A phenylalanine on a loop of Protein C-ets-1-like stood out at this binding site, where five side chains of the starting design, an 80-residue helical minibinder, gathered around it.

Target sequence: MTEALKASFASWEKEQIRLNIVKDPRQWSESNVAQWLCWAIREFSLEGVTLHQFYMRGKDICSMGKESFLARAPPFMGDILWEHLEILQKGK

Starting binder: PSWKDMMRELIRQIMGFLYAKAEHPGDEELEKEIEKFVRDARKLLDAMDEYMKRNASEEDYKIFKKGRKFILKLLDKLLQ

Predicted complex (target, then binder):
Amino acid sequence: MTEALKASFASWEKEQIRLNIVKDPRQWSESNVAQWLCWAIREFSLEGVTLHQFYMRGKDICSMGKESFLARAPPFMGDILWEHLEILQKGK
Amino acid sequence: PSWKDMMRELIRQIMGFLYAKAEHPGDEELEKEIEKFVRDARKLLDAMDEYMKRNASEEDYKIFKKGRKFILKLLDKLLQ
């Protein structure tokens, strides 16, 4: 029996507070984006996602559009990242 | 809706449930909704596998199989 990480998004919130990363992803620095990607890759086992694919500011990631964003990642792996970004943008 | 759109919609719904679960730990009604969703999603993926096996190009079926495997792992995560 495996105990689920019930609080995947709470795990990000803890990491975010620990690293002093603002809640609104549109305000993330390149370093903040990298920190978020490292967390997401680990949390969701995102095979084929690397940091250089999204070496940019949060405003650039949030403004590029879904199609452009998804094209930068392996099929379906990018969808996790995009959906998390959308959830975070709604939470501000 | 294309088969990729259907897969992406499953991912969107899984992420929504993961968020709701984090916001409402121990919520019995939510747990029942999640269990029903997981059963339905697994059935959909099985039906899609049968369809894609018969009708998709080798390239598309290969991508579908990887996506299905990934989504099944996410569904397992959602139950835990």

That residue was the target's Phe76, met by the binder's Trp3, Met7, Arg8 and Ile11 from helix 1 and Phe70 from helix 3. Further along, binder Met15 reached a hydrophobic patch formed by target Phe9, Phe44 and Ile80. All structures and effects described here are model predictions, untested by experiment.

## Round 1: position 70

The binder change Phe70→Ala raised predicted affinity. The ring had touched target Leu46, Phe76, Met77 and Ile80, whereas alanine reached only Met77. However, binder Lys4 and Ile63 gained contact with target Phe76, and binder Lys69 formed a salt bridge with target Glu47. Removing bulk may have let the helices settle more favorably. This variant became the working design.

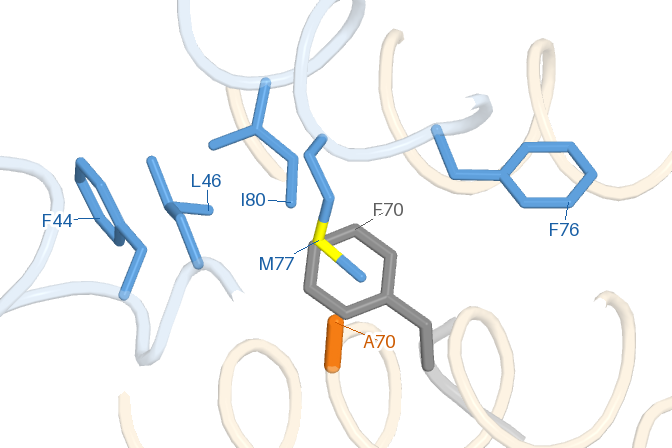
Phe70→Ala near target Phe76, Met77 and Ile80, with the old side chain gray, the new one orange and target residues blue. The close-ups each come from a single predicted structure, whose polar contacts are dashed; the description keeps to bonds found in a majority of the models.

## Round 2: positions 8 and 63

Arg8→Ile with Ile63→Asn gave a far poorer predicted binder and was discarded. Arginine had paired with target Asp79, and Ile63 had rested against target Pro75 and Phe76. The variant could not be placed reliably, so the loss of these interactions is only a plausible explanation.

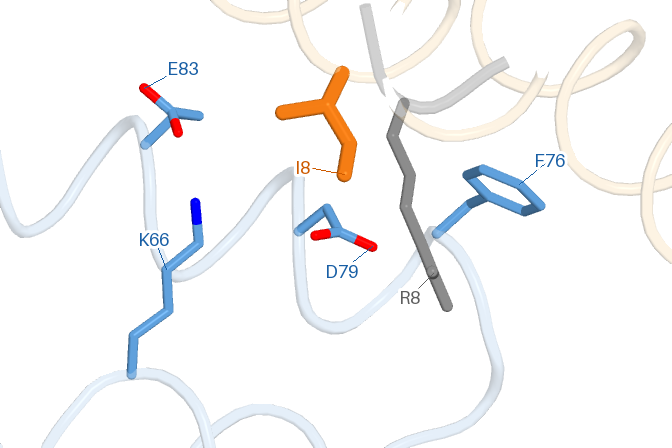
Arg8→Ile with target Lys66, Phe76, Asp79 and Glu83.

## Round 3: positions 4, 11, 19 and 21

With Lys4→Arg, Ile11→Leu, Tyr19→Asn and Lys21→Asp, predicted affinity fell. Arg4 only grazed target Phe76, Leu11 lost target Asp79, Asn19 lost target Lys92, and Asp21 had no lasting partner. Binder Lys77 also left target Phe44. Several small losses may have added up, and the working design stayed as it was.

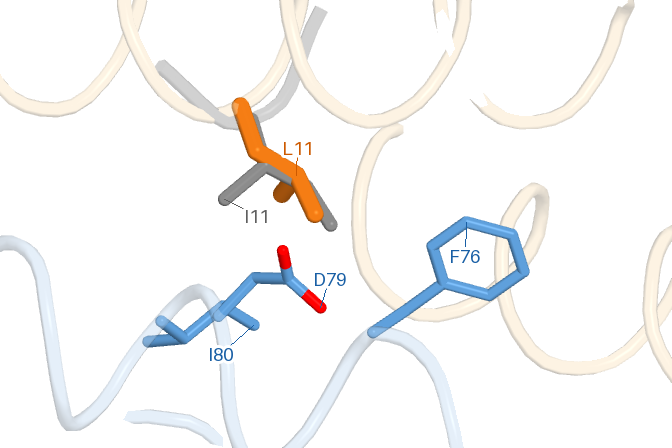
Ile11→Leu beside target Phe76, Asp79 and Ile80.

## Round 4: positions 19 and 66

Tyr19→His plus Lys66→Arg was predicted to be advantageous. Histidine kept target Phe9 and Ile87, though it missed Lys92 in this model. Where lysine had merely brushed target Glu47 and Met77, the longer arginine made a salt bridge to the first and lay against the second. That offers a likely explanation, although neither change was tried alone. Both were carried forward.

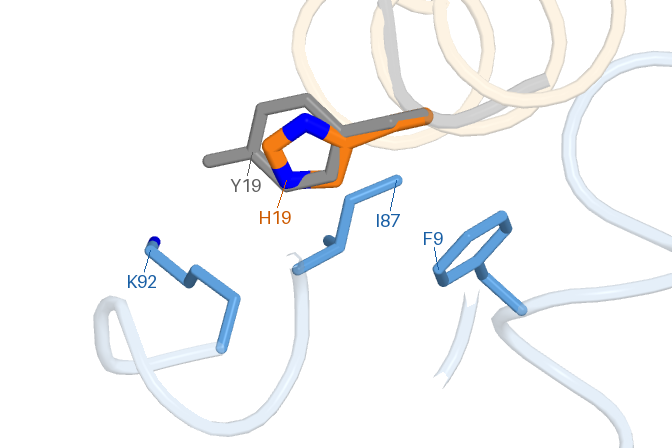
Tyr19→His among target Phe9, Ile87 and Lys92.

## Round 5: positions 7 and 67

The variant carrying Met7→Ile and Gly67→Ala was predicted to bind much worse. Both new side chains touched target Phe76, which glycine had scarcely reached, but the binder shifted. Its Leu18 and His19 lost target Phe9, and its Lys21 lost target Leu5. Crowding around Phe76 may have levered the far end of helix 1 away. Neither change was kept.

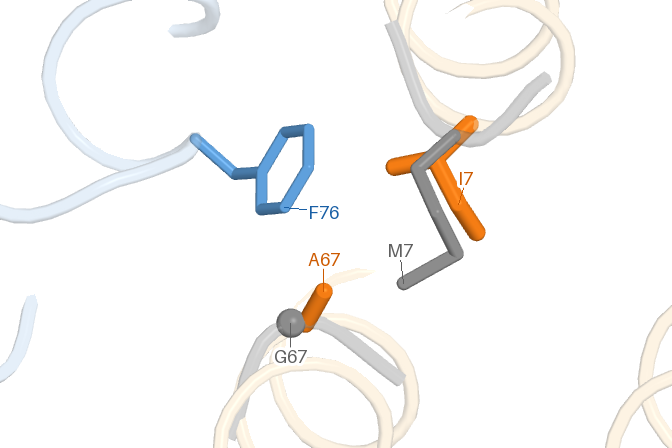
Met7→Ile and Gly67→Ala around target Phe76.

## Round 6: positions 12 and 31

Arg12→Asn and Glu31→Asn lowered predicted affinity and were dropped. Asn12 stayed against target Glu83 and added a hydrogen bond, while position 31 remained off the interface. Binder Arg66 lost its salt bridge to target Glu47. The hydrogen bond perhaps could not offset that loss and the removal of positive charge beside an acidic surface.

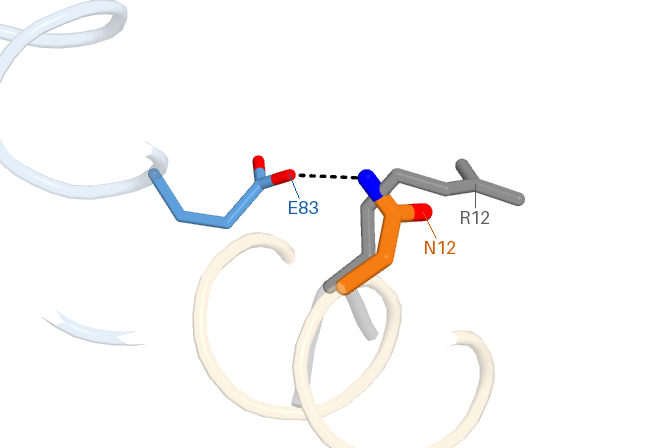
Arg12→Asn next to target Glu83.

## Round 7: position 74

Leu74→Thr was predicted to be severely damaging. Leucine had spanned target Phe44 and Ile80, but the shorter, polar threonine reached only Phe44. Binder Met15 also lost target Ile80, and binder Lys77 lost its hydrogen bond to the backbone of target Glu43. Leucine, which apparently supported its neighbors' contacts too, was retained.

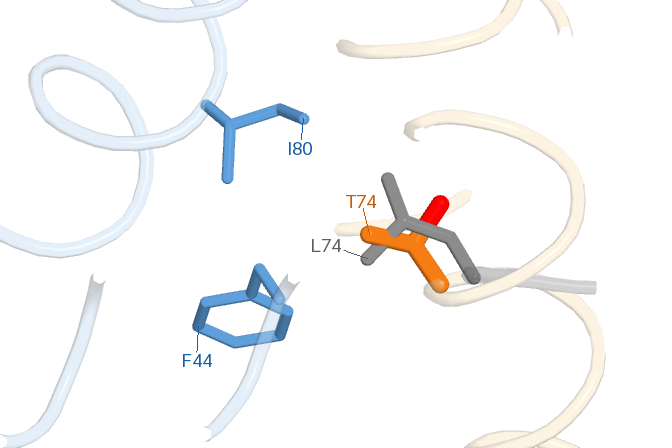
Leu74→Thr with target Phe44 and Ile80.

## Round 8: positions 11 and 31

After Ile11→Ala and Glu31→Arg, predicted affinity fell steeply, and the pair was set aside. No dependable binding arrangement emerged. Ile11 had covered target Phe76, Asp79 and Ile80, while Glu31 had no stable contact, making lost hydrophobic packing at position 11 the likelier cause.

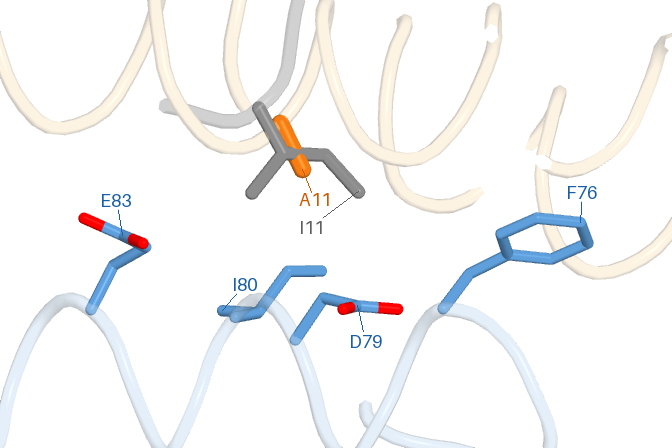
Ile11→Ala near target Phe76, Asp79, Ile80 and Glu83.

## Round 9: positions 4, 6, 62 and 69

Lys4→Arg, Met6→Arg, Lys62→Arg and Lys69→Arg together produced a better predicted binder. The contacts did not show why. Arg4 touched target Phe76 more lightly than lysine had, positions 6 and 62 stayed off the target, and Arg69 preserved the salt bridge to target Glu47. Binder Lys21 even lost target Leu5. All four changes entered the working design.

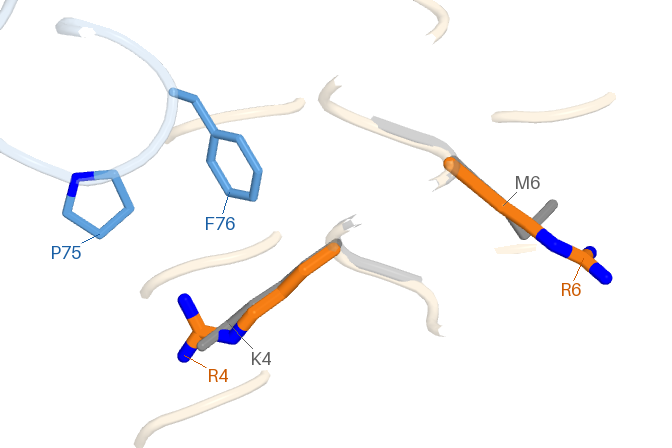
Lys4→Arg and Met6→Arg, shown with target Pro75 and Phe76.

## Round 10: position 18

Leu18→Ile made a poorer predicted binder, so leucine stayed. Both isomers contacted target Phe9, leaving no obvious loss to blame. Branching closer to the backbone may have suited the helix or the aromatic ring less well.

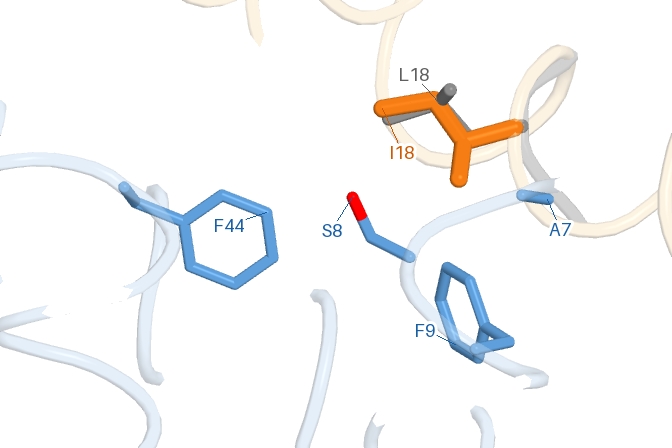
Leu18→Ile near target Ser8, Phe9 and Phe44.

## Round 11: positions 18 and 77

Leu18→Thr with Lys77→Asn sharply reduced predicted affinity and was not adopted. Threonine still met target Phe9, but offered less nonpolar surface. Lysine had lain against target Phe44 and held Glu43 through both a salt bridge and a backbone hydrogen bond. The short, neutral asparagine only skimmed the target, which probably contributed to the fall.

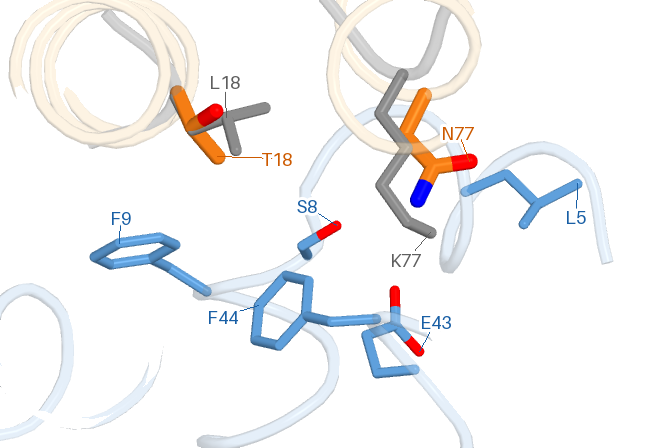
Lys77→Asn and Leu18→Thr with target Phe9, Glu43 and Phe44.

## Round 12: positions 4 and 23

Arg4→Lys and Glu23→Leu left predicted affinity essentially unchanged. Lysine regained fuller contact with target Phe76, while leucine gave up a faint contact with target Lys92. This suggested that arginine at position 4 was not essential, though the working design kept it, along with Glu23.

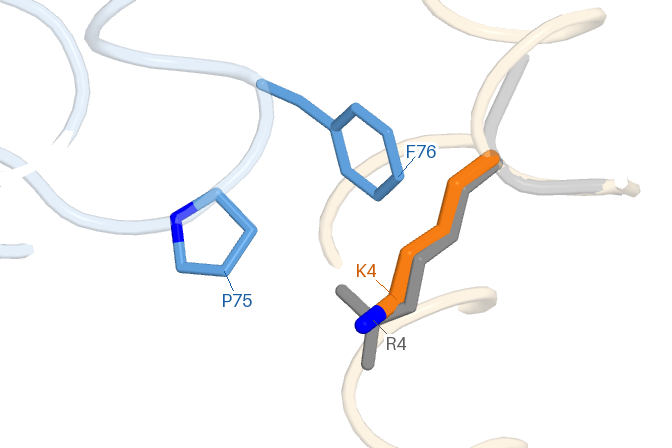
Arg4→Lys beside target Pro75 and Phe76.

## Round 13: positions 11, 12, 19 and 67

Combining Ile11→Leu, Arg12→Met, His19→Gln and Gly67→Arg gave a design predicted to bind far worse, and it was abandoned. The original residues had faced a stretch of target running from Phe76 past Glu83 to Lys92. Arginine may have been too large for glycine's place beside Phe76, but the variant's placement was too uncertain to single out a cause.

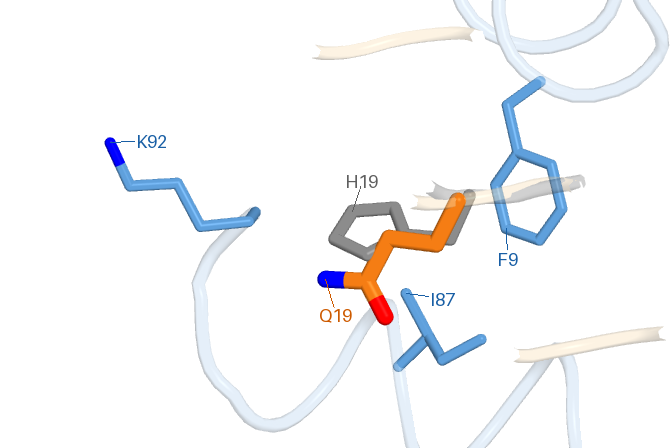
His19→Gln near target Phe9, Ile87 and Lys92, with the variant laid onto the earlier design's pose.

## Round 14: position 74

Predicted affinity fell with Leu74→Val. Like threonine, valine kept target Phe44 but missed Ile80, and this time binder Met15 lost target Phe9. The penalty was milder than with the similarly shaped threonine, suggesting that both reach and hydrophobicity mattered. Leucine again remained.

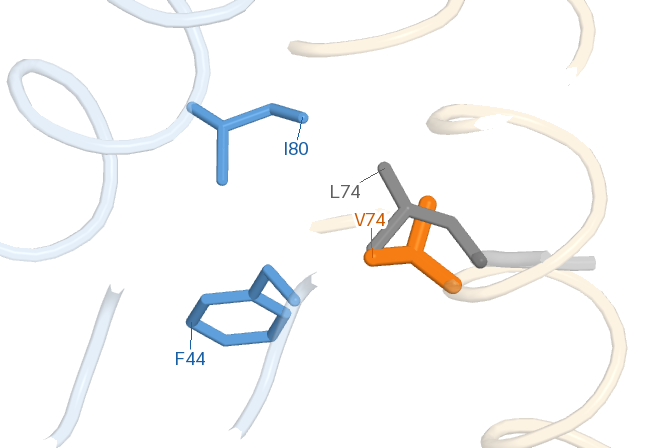
Leu74→Val with target Phe44 and Ile80.

## Round 15: position 15

Met15→Phe was predicted to be tolerated, with no clear gain. The ring kept methionine's contacts with target Phe9, Phe44, Ile80, Glu83 and His84 and added Ile87, while binder Lys73 gained a hydrogen bond to target Ser45. The patch seemed to accept a larger hydrophobic group without rewarding it, and methionine was kept.

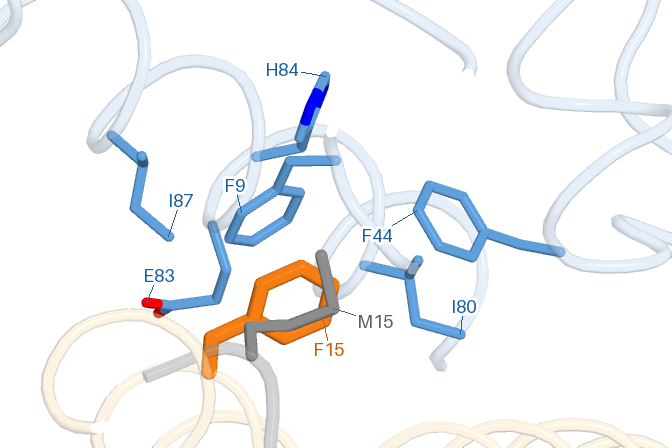
Met15→Phe among target Phe9, Phe44, Ile80, His84 and Ile87.

## Round 16: positions 3, 19, 66 and 69

Trp3→Phe, His19→Met, Arg66→Ala and Arg69→Lys were jointly predicted to be very damaging. Phe3 still met target Phe76, and Lys69 still paired with target Glu47. However, Met19 lost target Lys92, Ala66 lost target Glu47 and hardly reached Met77, and binder Lys77 lost its hydrogen bond to target Glu43. These effects could not be separated, and no change was retained.

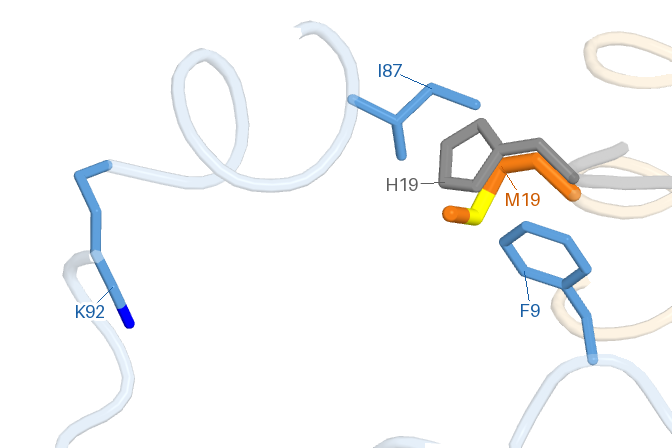
His19→Met beside target Phe9, Ile87 and Lys92.

## Round 17: positions 19 and 70

His19→Ile with Ala70→Met yielded a much poorer predicted binder and was rejected. Isoleucine lost target Lys92. Methionine recovered the contacts with target Phe76 and Ile80 that Phe70 once made, but binder Lys73 left target Ser45, and binder Lys77 again lost its backbone hydrogen bond. This fitted the idea that bulk at position 70 hindered helix 3, although Ile19 may have shared the blame.

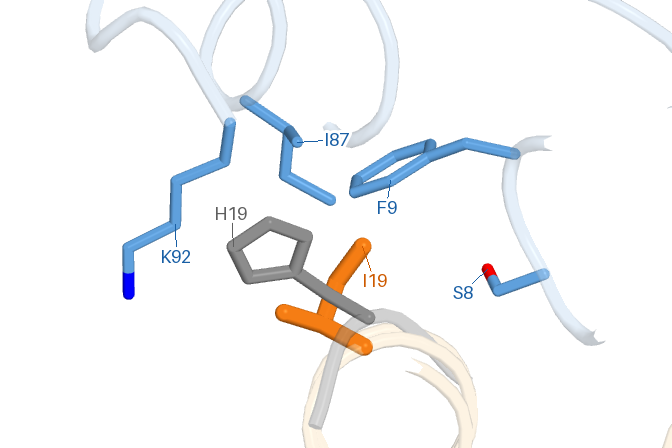
His19→Ile near target Ser8, Phe9, Ile87 and Lys92.

## Round 18: position 66

With Arg66→Phe, predicted affinity held about level. The ring traded the salt bridge for packing against target Glu47, Pro74 and Met77, while binder Lys73 took up a bridge to Glu47. Binder Met15, Ile63 and Ala70 lost target Phe9, Phe76 and Met77, respectively. Gains and losses apparently balanced, and arginine stayed.

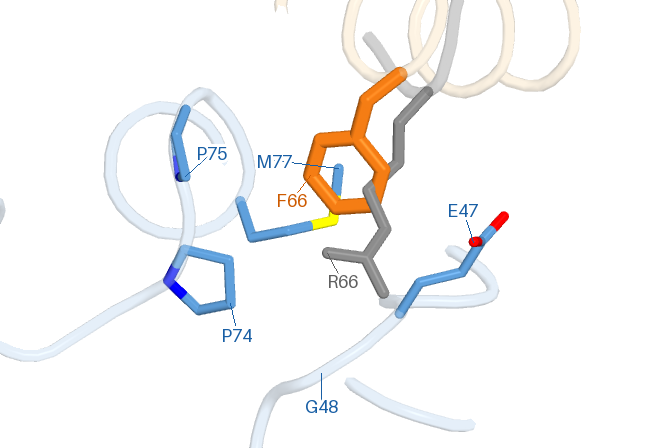
Arg66→Phe with target Glu47, Pro74 and Met77.

## Round 19: positions 47, 66, 69 and 70

Ala47→Glu, Arg66→Gln, Arg69→Lys and Ala70→Asn caused a large fall in predicted affinity and were not kept. Binder position 47 remained off the interface. Lys69 maintained its salt bridge to target Glu47, but Gln66 offered only a hydrogen bond. Asn70 added hydrogen bonds to the backbone of target Phe44 and Ser45, which perhaps failed to repay the cost of burying a larger, polar group.

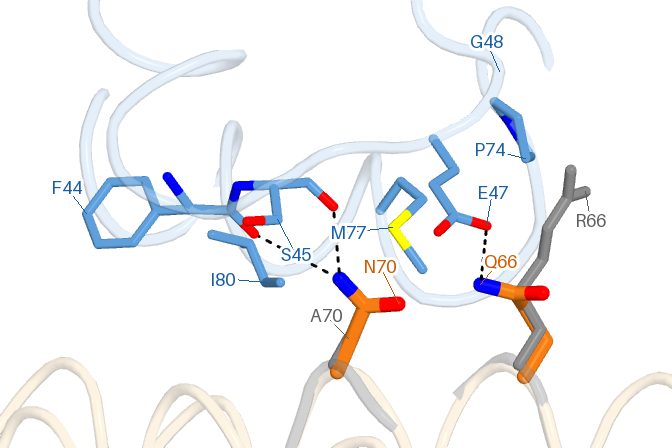
Arg66→Gln and Ala70→Asn near target Phe44, Ser45, Glu47 and Met77.

## What the predictions favor

The working design from round 9 was the best overall, and was predicted to bind far better than the start. It carried Lys4→Arg, Met6→Arg, Tyr19→His, Lys62→Arg, Lys66→Arg, Lys69→Arg and Phe70→Ala.

Final binder: PSWRDRMRELIRQIMGFLHAKAEHPGDEELEKEIEKFVRDARKLLDAMDEYMKRNASEEDYRIFKRGRRAILKLLDKLLQ

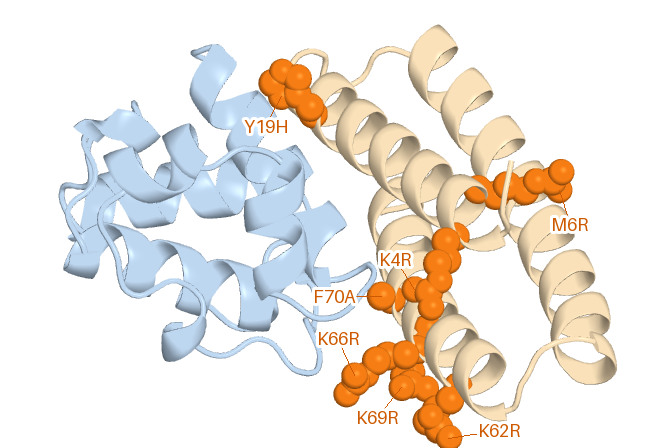
The final complex, with the target pale blue, the binder pale orange and side chains that differ from the start as orange spheres.

The predictions favor a well-fitted hydrophobic center. Binder Trp3, Met7, Ile11 and Ile63 surrounded target Phe76, while leucines at binder positions 18 and 74 covered target Phe9, Phe44 and Ile80. Position 15 accepted methionine or phenylalanine, and the best design had histidine at 19. Small residues appear preferable at binder position 70 and, less certainly, 67.

Around that center, the predictions favor long, positive side chains facing the target's acids: binder Arg8 at Asp79, Arg12 at Glu83, Lys77 at Glu43, and Arg66 and Arg69 at Glu47. Most of this evidence came from combined changes, and phenylalanine served about as well at 66. The models argue against shortening or β-branching the two leucines, stripping charge from the rim without compensation, and enlarging position 70 merely to add contacts.